Mutations in an antibody Fv against the ParB/Sulfiredoxin domain-containing protein of Arcobacter ellisii

Target sequence: MKLDEIIILDRLRSINTDMISPLSDSIQRNGLLNPITINQNNILISGYHRYTACKELNFETILCNIVNTEDEDKMKLIEIDENLIRAELE

Starting Fv, numbered sequentially along each chain: VH: EVQLVQSGAEVKKPGASVKVSCKASGYNFTASSIHWVRQAPGQGLEWMGRIYIKLDEINYAQKFQGRVTMTRDTSISTAYMELSRLRSDDTAVYYCARDQLDYWGQGTLVTVSS VL: QSVLTQPPSVSEAPRQRVTISCSGSSSNIGDYDVHWYQQLPGKAPKLLIYYDNRRPAGVSDRFSGSKSGTSASLAISGLQSEDEADYYCAAFDDSLDGWVFGGGTKLTVL

Nothing here is measured; every structure and outcome is a computed prediction.

VL Phe92 rests against target Asp10 and Arg11. Does VL F92G weaken the interaction?

Prediction: No, it is essentially unaffected. Glycine makes no lasting contact and VL Asp97 loses its salt bridge to target Arg11, but new packing by VH Arg50 and VH Leu55 may compensate. The starting design stays.

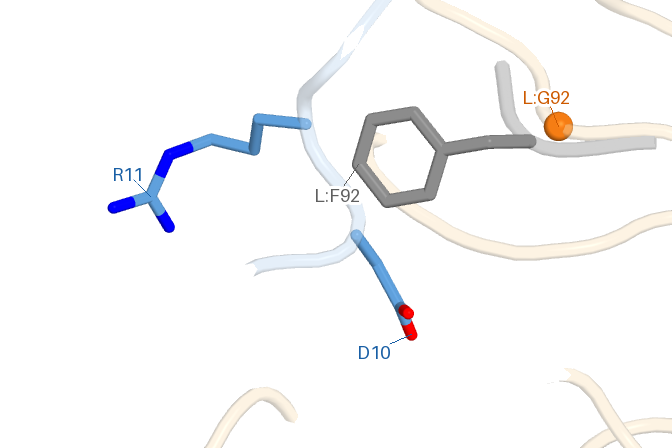
VL F92G near target Asp10 and Arg11, with the old side chain gray, the new residue orange and the target blue. Here and below, any dashes link polar atoms that lie close in one sampled model; the text counts only contacts that most of the models share.

VH Tyr52 lies against target Leu9 and hydrogen-bonds to the backbone of target Asp10. What would you expect from VH Y52R?

Prediction: Expect much weaker binding. No reliable bound structure emerges, so one can only infer that a flexible, charged chain replaces the ring poorly.

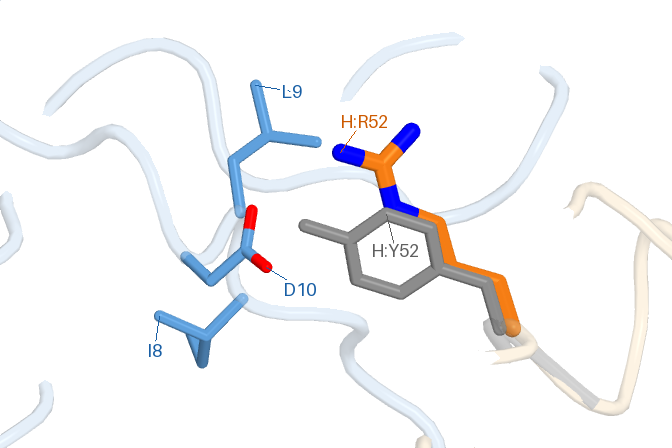
VH Y52R near target Ile8, Leu9 and Asp10.

Tighter or looser binding after VH Y52D, which replaces the same tyrosine with an acid?

Prediction: Looser. The binder's placement is again uncertain. Aspartate is probably too short and polar to cover target Leu9.

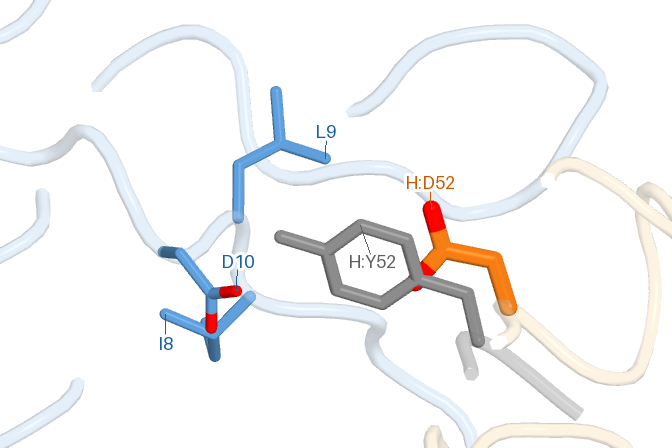
VH Y52D near target Ile8, Leu9 and Asp10.

VL Asp94 forms salt bridges with target Arg11 and Arg13, and VL Asp97 with target Arg11. Is binding gained or reduced with VL D94E plus D97N?

Prediction: Neither; it is about the same. The glutamate keeps the bridge to target Arg13 and the asparagine hydrogen-bonds to target Arg11, suggesting that the exact charge pairing is flexible.

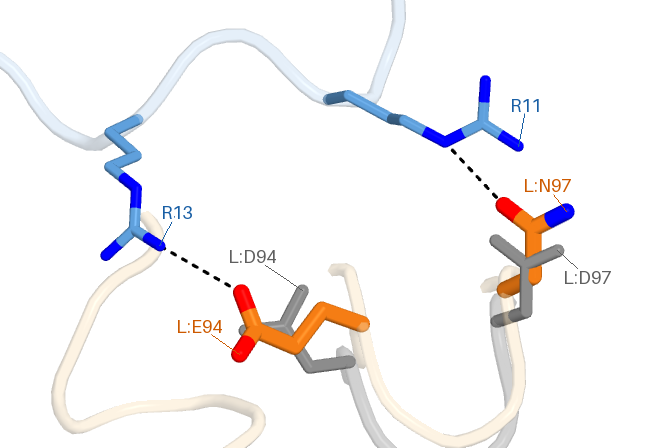
VL D94E and D97N with target Arg11 and Arg13.

VL Tyr32 lies along target Arg11, Leu12 and Arg13. Does VL Y32L weaken the interaction?

Prediction: No, it hardly changes. Leucine still meets target Leu12 and Arg13, so a nonaromatic side chain seems adequate in this setting.

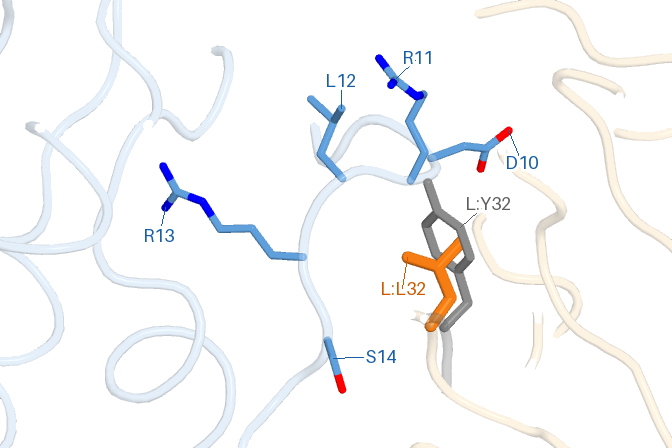
VL Y32L beside target Asp10 through Ser14.

VL Asp33 touches target Ser14 and hydrogen-bonds to it and to the backbone of target Ile15. What would you expect from VL D33N?

Prediction: Expect stronger binding. Asparagine keeps these contacts except the serine hydrogen bond, and VH Leu55 reaches target Ile43. A neutral amide may be easier to bury against this uncharged stretch. This variant becomes the best design so far.

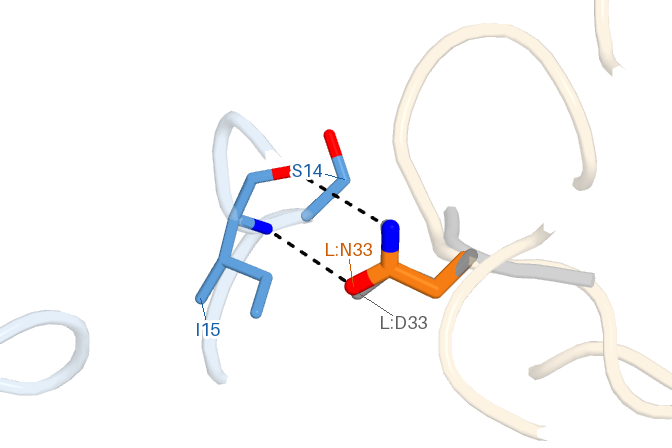
VL D33N with target Ser14 and Ile15.

VL Phe92 still sits against target Asp10 and Arg11. Tighter or looser binding after VL F92H?

Prediction: Tighter. Histidine keeps only the contact with target Asp10, while VL Tyr32 gains a hydrogen bond to the backbone of target Arg11. A smaller, polar ring plausibly suits these charged surroundings. The mutation is carried forward with VL D33N.

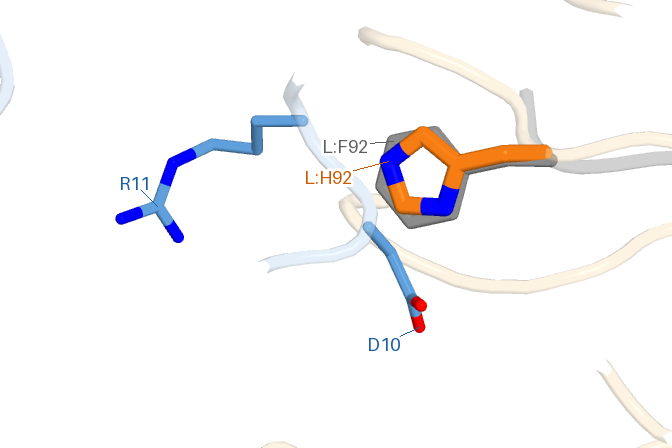
VL F92H with target Asp10 and Arg11.

VL Asn33 contacts target Ser14 and Ile15, and VL Asp97 pairs with target Arg11. Is binding gained or reduced with VL N33W plus D97Q?

Prediction: Greatly reduced. Tryptophan adds contacts with target Thr17 and Tyr48, but glutamine finds no stable partner, VL Tyr32 loses its new bond, and VL Tyr51 leaves target Ile15. The bulky ring may displace its neighbors, though either mutation could be responsible.

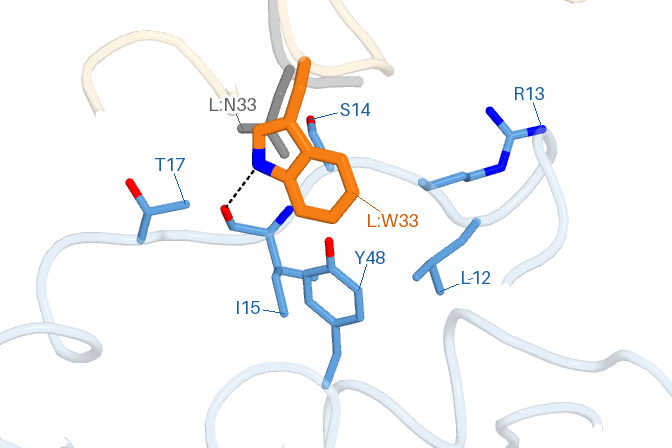
VL N33W among target Ser14, Ile15, Thr17 and Tyr48.

VH Tyr52 still engages target Leu9 and the backbone of target Asp10. Does VH Y52M weaken the interaction?

Prediction: Yes, severely. Methionine touches target Leu9 but lacks the hydrogen bond, and VL Tyr32 also loses its bond to target Arg11. Hydrophobic contact alone appears insufficient.

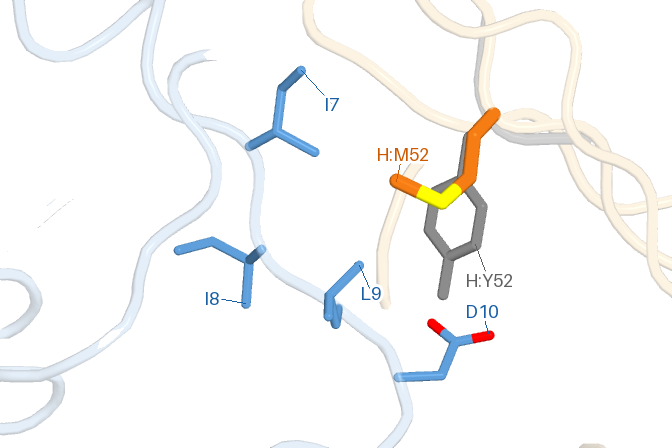
VH Y52M beside target Ile7 through Asp10.

VH His35 only grazes target Asp10, while VL Asn33 meets target Ser14 and Ile15. What would you expect from VH H35D plus VL N33A?

Prediction: Expect far weaker binding. There is no dependable structure to explain why. The new acid might repel target Asp10, and alanine's side chain cannot hydrogen-bond, but the two effects cannot be separated.

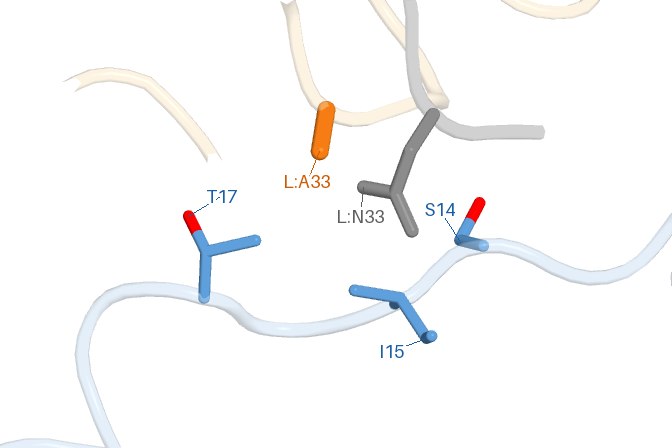
VL N33A near target Ser14, Ile15 and Thr17.

VH Y52F removes just the hydroxyl from the tyrosine that bonds to the backbone of target Asp10. Tighter or looser binding?

Prediction: Much looser. The ring contacts target Ile7 and Leu9, yet the hydrogen bond disappears, as do the bonds from VL Tyr32 and VL Asp97 to target Arg11. The hydroxyl probably helps anchor this target segment.

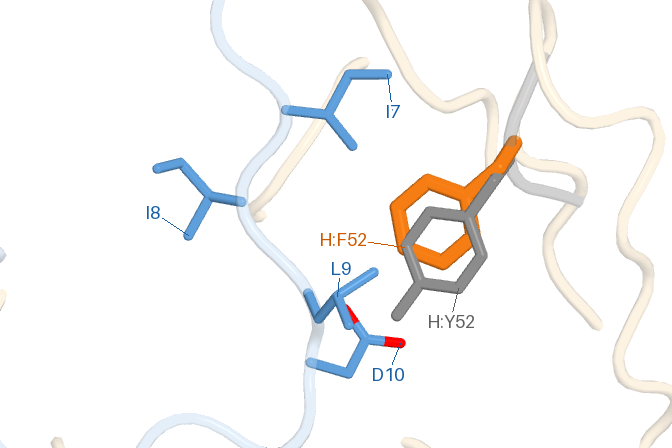
VH Y52F beside target Ile7 through Asp10.

VL Tyr50, a framework residue, hydrogen-bonds to target Glu56. Is binding gained or reduced with VL Y50R?

Prediction: Neither. Despite its opposite charge, arginine only brushes target Glu56, perhaps because VL Arg54 already pairs with that acid. The tyrosine stays.

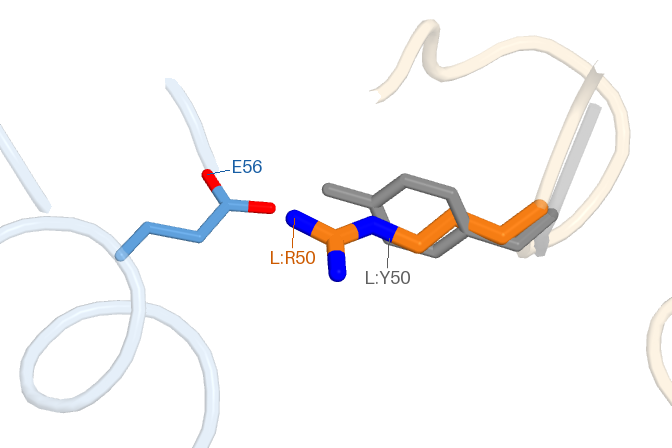
VL Y50R with target Glu56.

VH Arg50 forms a salt bridge with target Asp10 while lying near the like-charged target Arg11, and VL His92 touches the same aspartate. Does VH R50N plus VL H92D weaken the interaction?

Prediction: Yes, greatly. Asparagine hydrogen-bonds to target Asp10 and the new aspartate to the backbone of target Arg11, while VL Tyr51 loses its bond to target Tyr48. Removing a positive charge and adding a negative one near target Asp10 likely outweighs several new bonds to target Ser14.

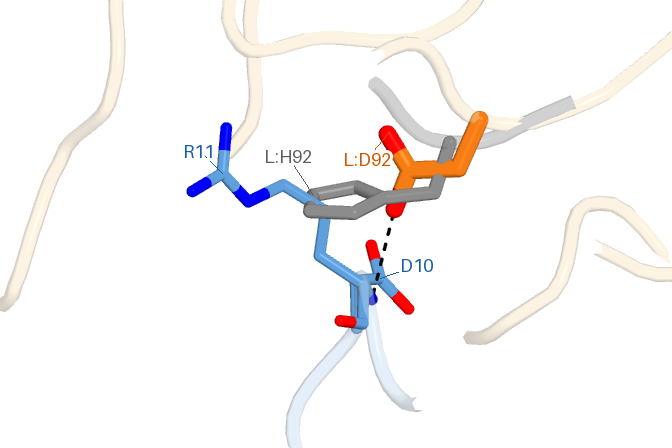
VL H92D with target Asp10 and Arg11.

VH Asp99 makes only glancing contact with target Asp10. What would you expect from VH D99E?

Prediction: Expect roughly unchanged binding. The longer acid remains just as peripheral, which may explain its small effect. It is not kept.

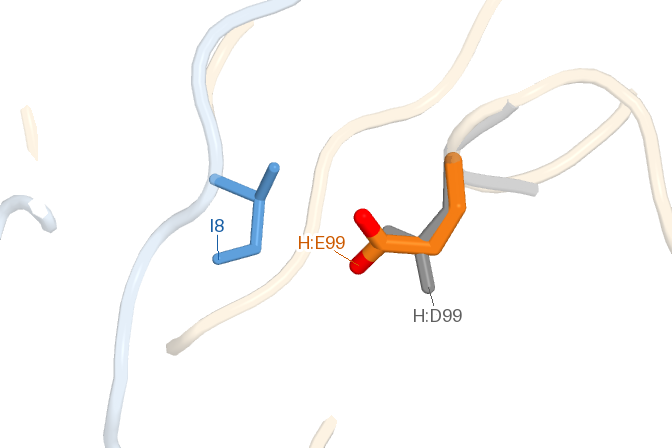
VH D99E near target Ile8.

VL Asn33 bonds to the backbone of target Ile15, and VL His92 rests on target Asp10. Tighter or looser binding after VL N33I plus H92R?

Prediction: Far looser. Arginine forms a salt bridge with target Asp10 but presses against the positive target Arg11. Isoleucine loses the backbone bond, and VL Asn53 loses its bond to target Thr17. Repulsion and lost hydrogen bonds may both contribute.

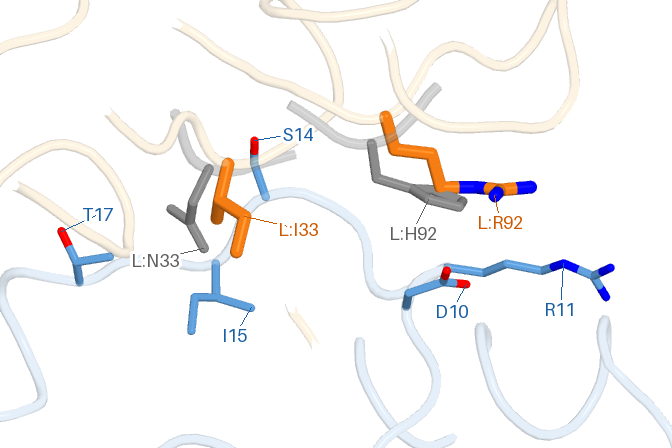
VL N33I and H92R with target Asp10, Arg11, Ser14, Ile15 and Thr17.

VH Asp99 and Gln100 scarcely reach target Asp10, and the glutamine also skims target Ile8. Is binding gained or reduced with VH D99N plus Q100D?

Prediction: Gained. VH Asp100 takes over the salt bridge to target Arg13 from VL Asp31, while VH Asn99 stays peripheral. VL Tyr32 and Asp94 now engage target Lys74. Moving the negative charge along the loop probably improves pairing, though neither mutation is tested alone. Both enter the best design so far.

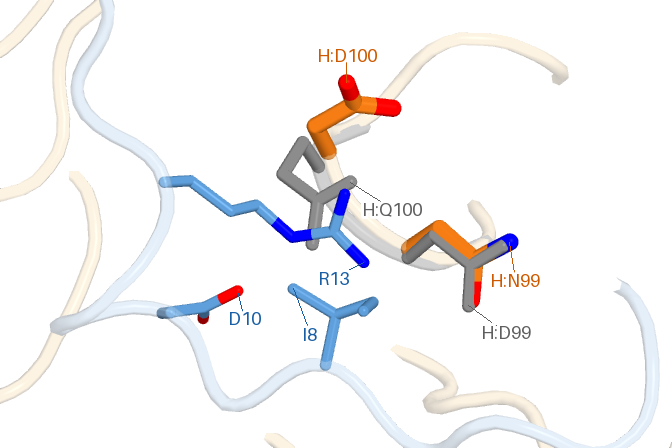
VH D99N and Q100D with target Ile8, Asp10 and Arg13.

VL His92 remains against target Asp10. Does VL H92W weaken the interaction?

Prediction: Yes, sharply. Tryptophan contacts target Asp10 and Arg11, but VL Trp99 loses its hydrogen bond to that aspartate. The larger ring may disturb the surrounding polar network.

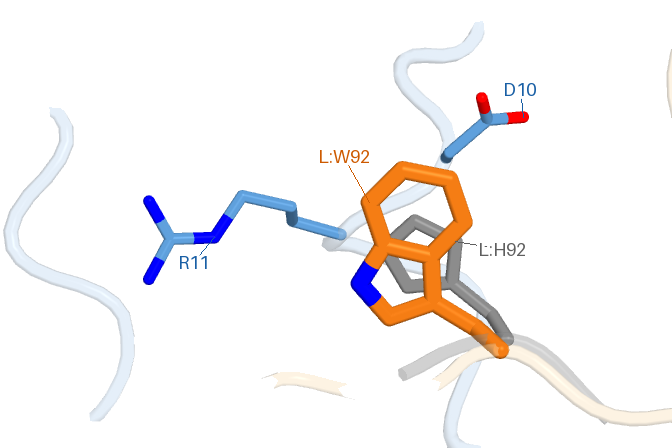
VL H92W with target Asp10 and Arg11.

The best design overall carries VL D33N and F92H with VH D99N and Q100D, and is predicted to bind far better than the starting Fv: VH: EVQLVQSGAEVKKPGASVKVSCKASGYNFTASSIHWVRQAPGQGLEWMGRIYIKLDEINYAQKFQGRVTMTRDTSISTAYMELSRLRSDDTAVYYCARNDLDYWGQGTLVTVSS VL: QSVLTQPPSVSEAPRQRVTISCSGSSSNIGDYNVHWYQQLPGKAPKLLIYYDNRRPAGVSDRFSGSKSGTSASLAISGLQSEDEADYYCAAHDDSLDGWVFGGGTKLTVL

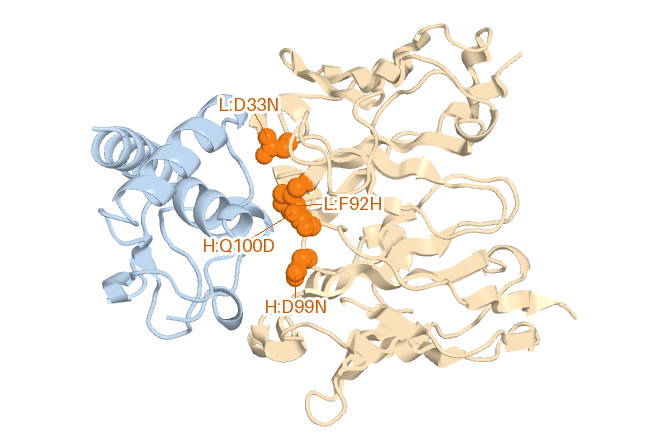
The final complex, with the target pale blue, the binder pale orange and the mutated side chains as orange spheres.

The predictions favor a binder that holds the target stretch from Ile7 to Ile15 with well-placed polar groups. VH position 52 needs tyrosine, apparently for both ring and hydroxyl. Target Asp10 is best served by VH Arg50, VL Trp99 and a compact histidine at VL 92. Neutral asparagine at VL 33 suits the backbone of target Ile15, and aspartate at VH 100, alongside VH Asn99, suits target Arg13. Farther out, VL Tyr51 lies on target Tyr48 and VL Arg54 pairs with target Glu56.

The mutations tried at VL 32, 50 and 94 leave modelled binding about level. The predictions argue against replacing VH Tyr52 or putting tryptophan at VL 92. Less certainly, since the evidence comes from paired mutations, they also disfavor nonpolar residues at VL 33, charged ones at VL 92 and the loss of VH Arg50.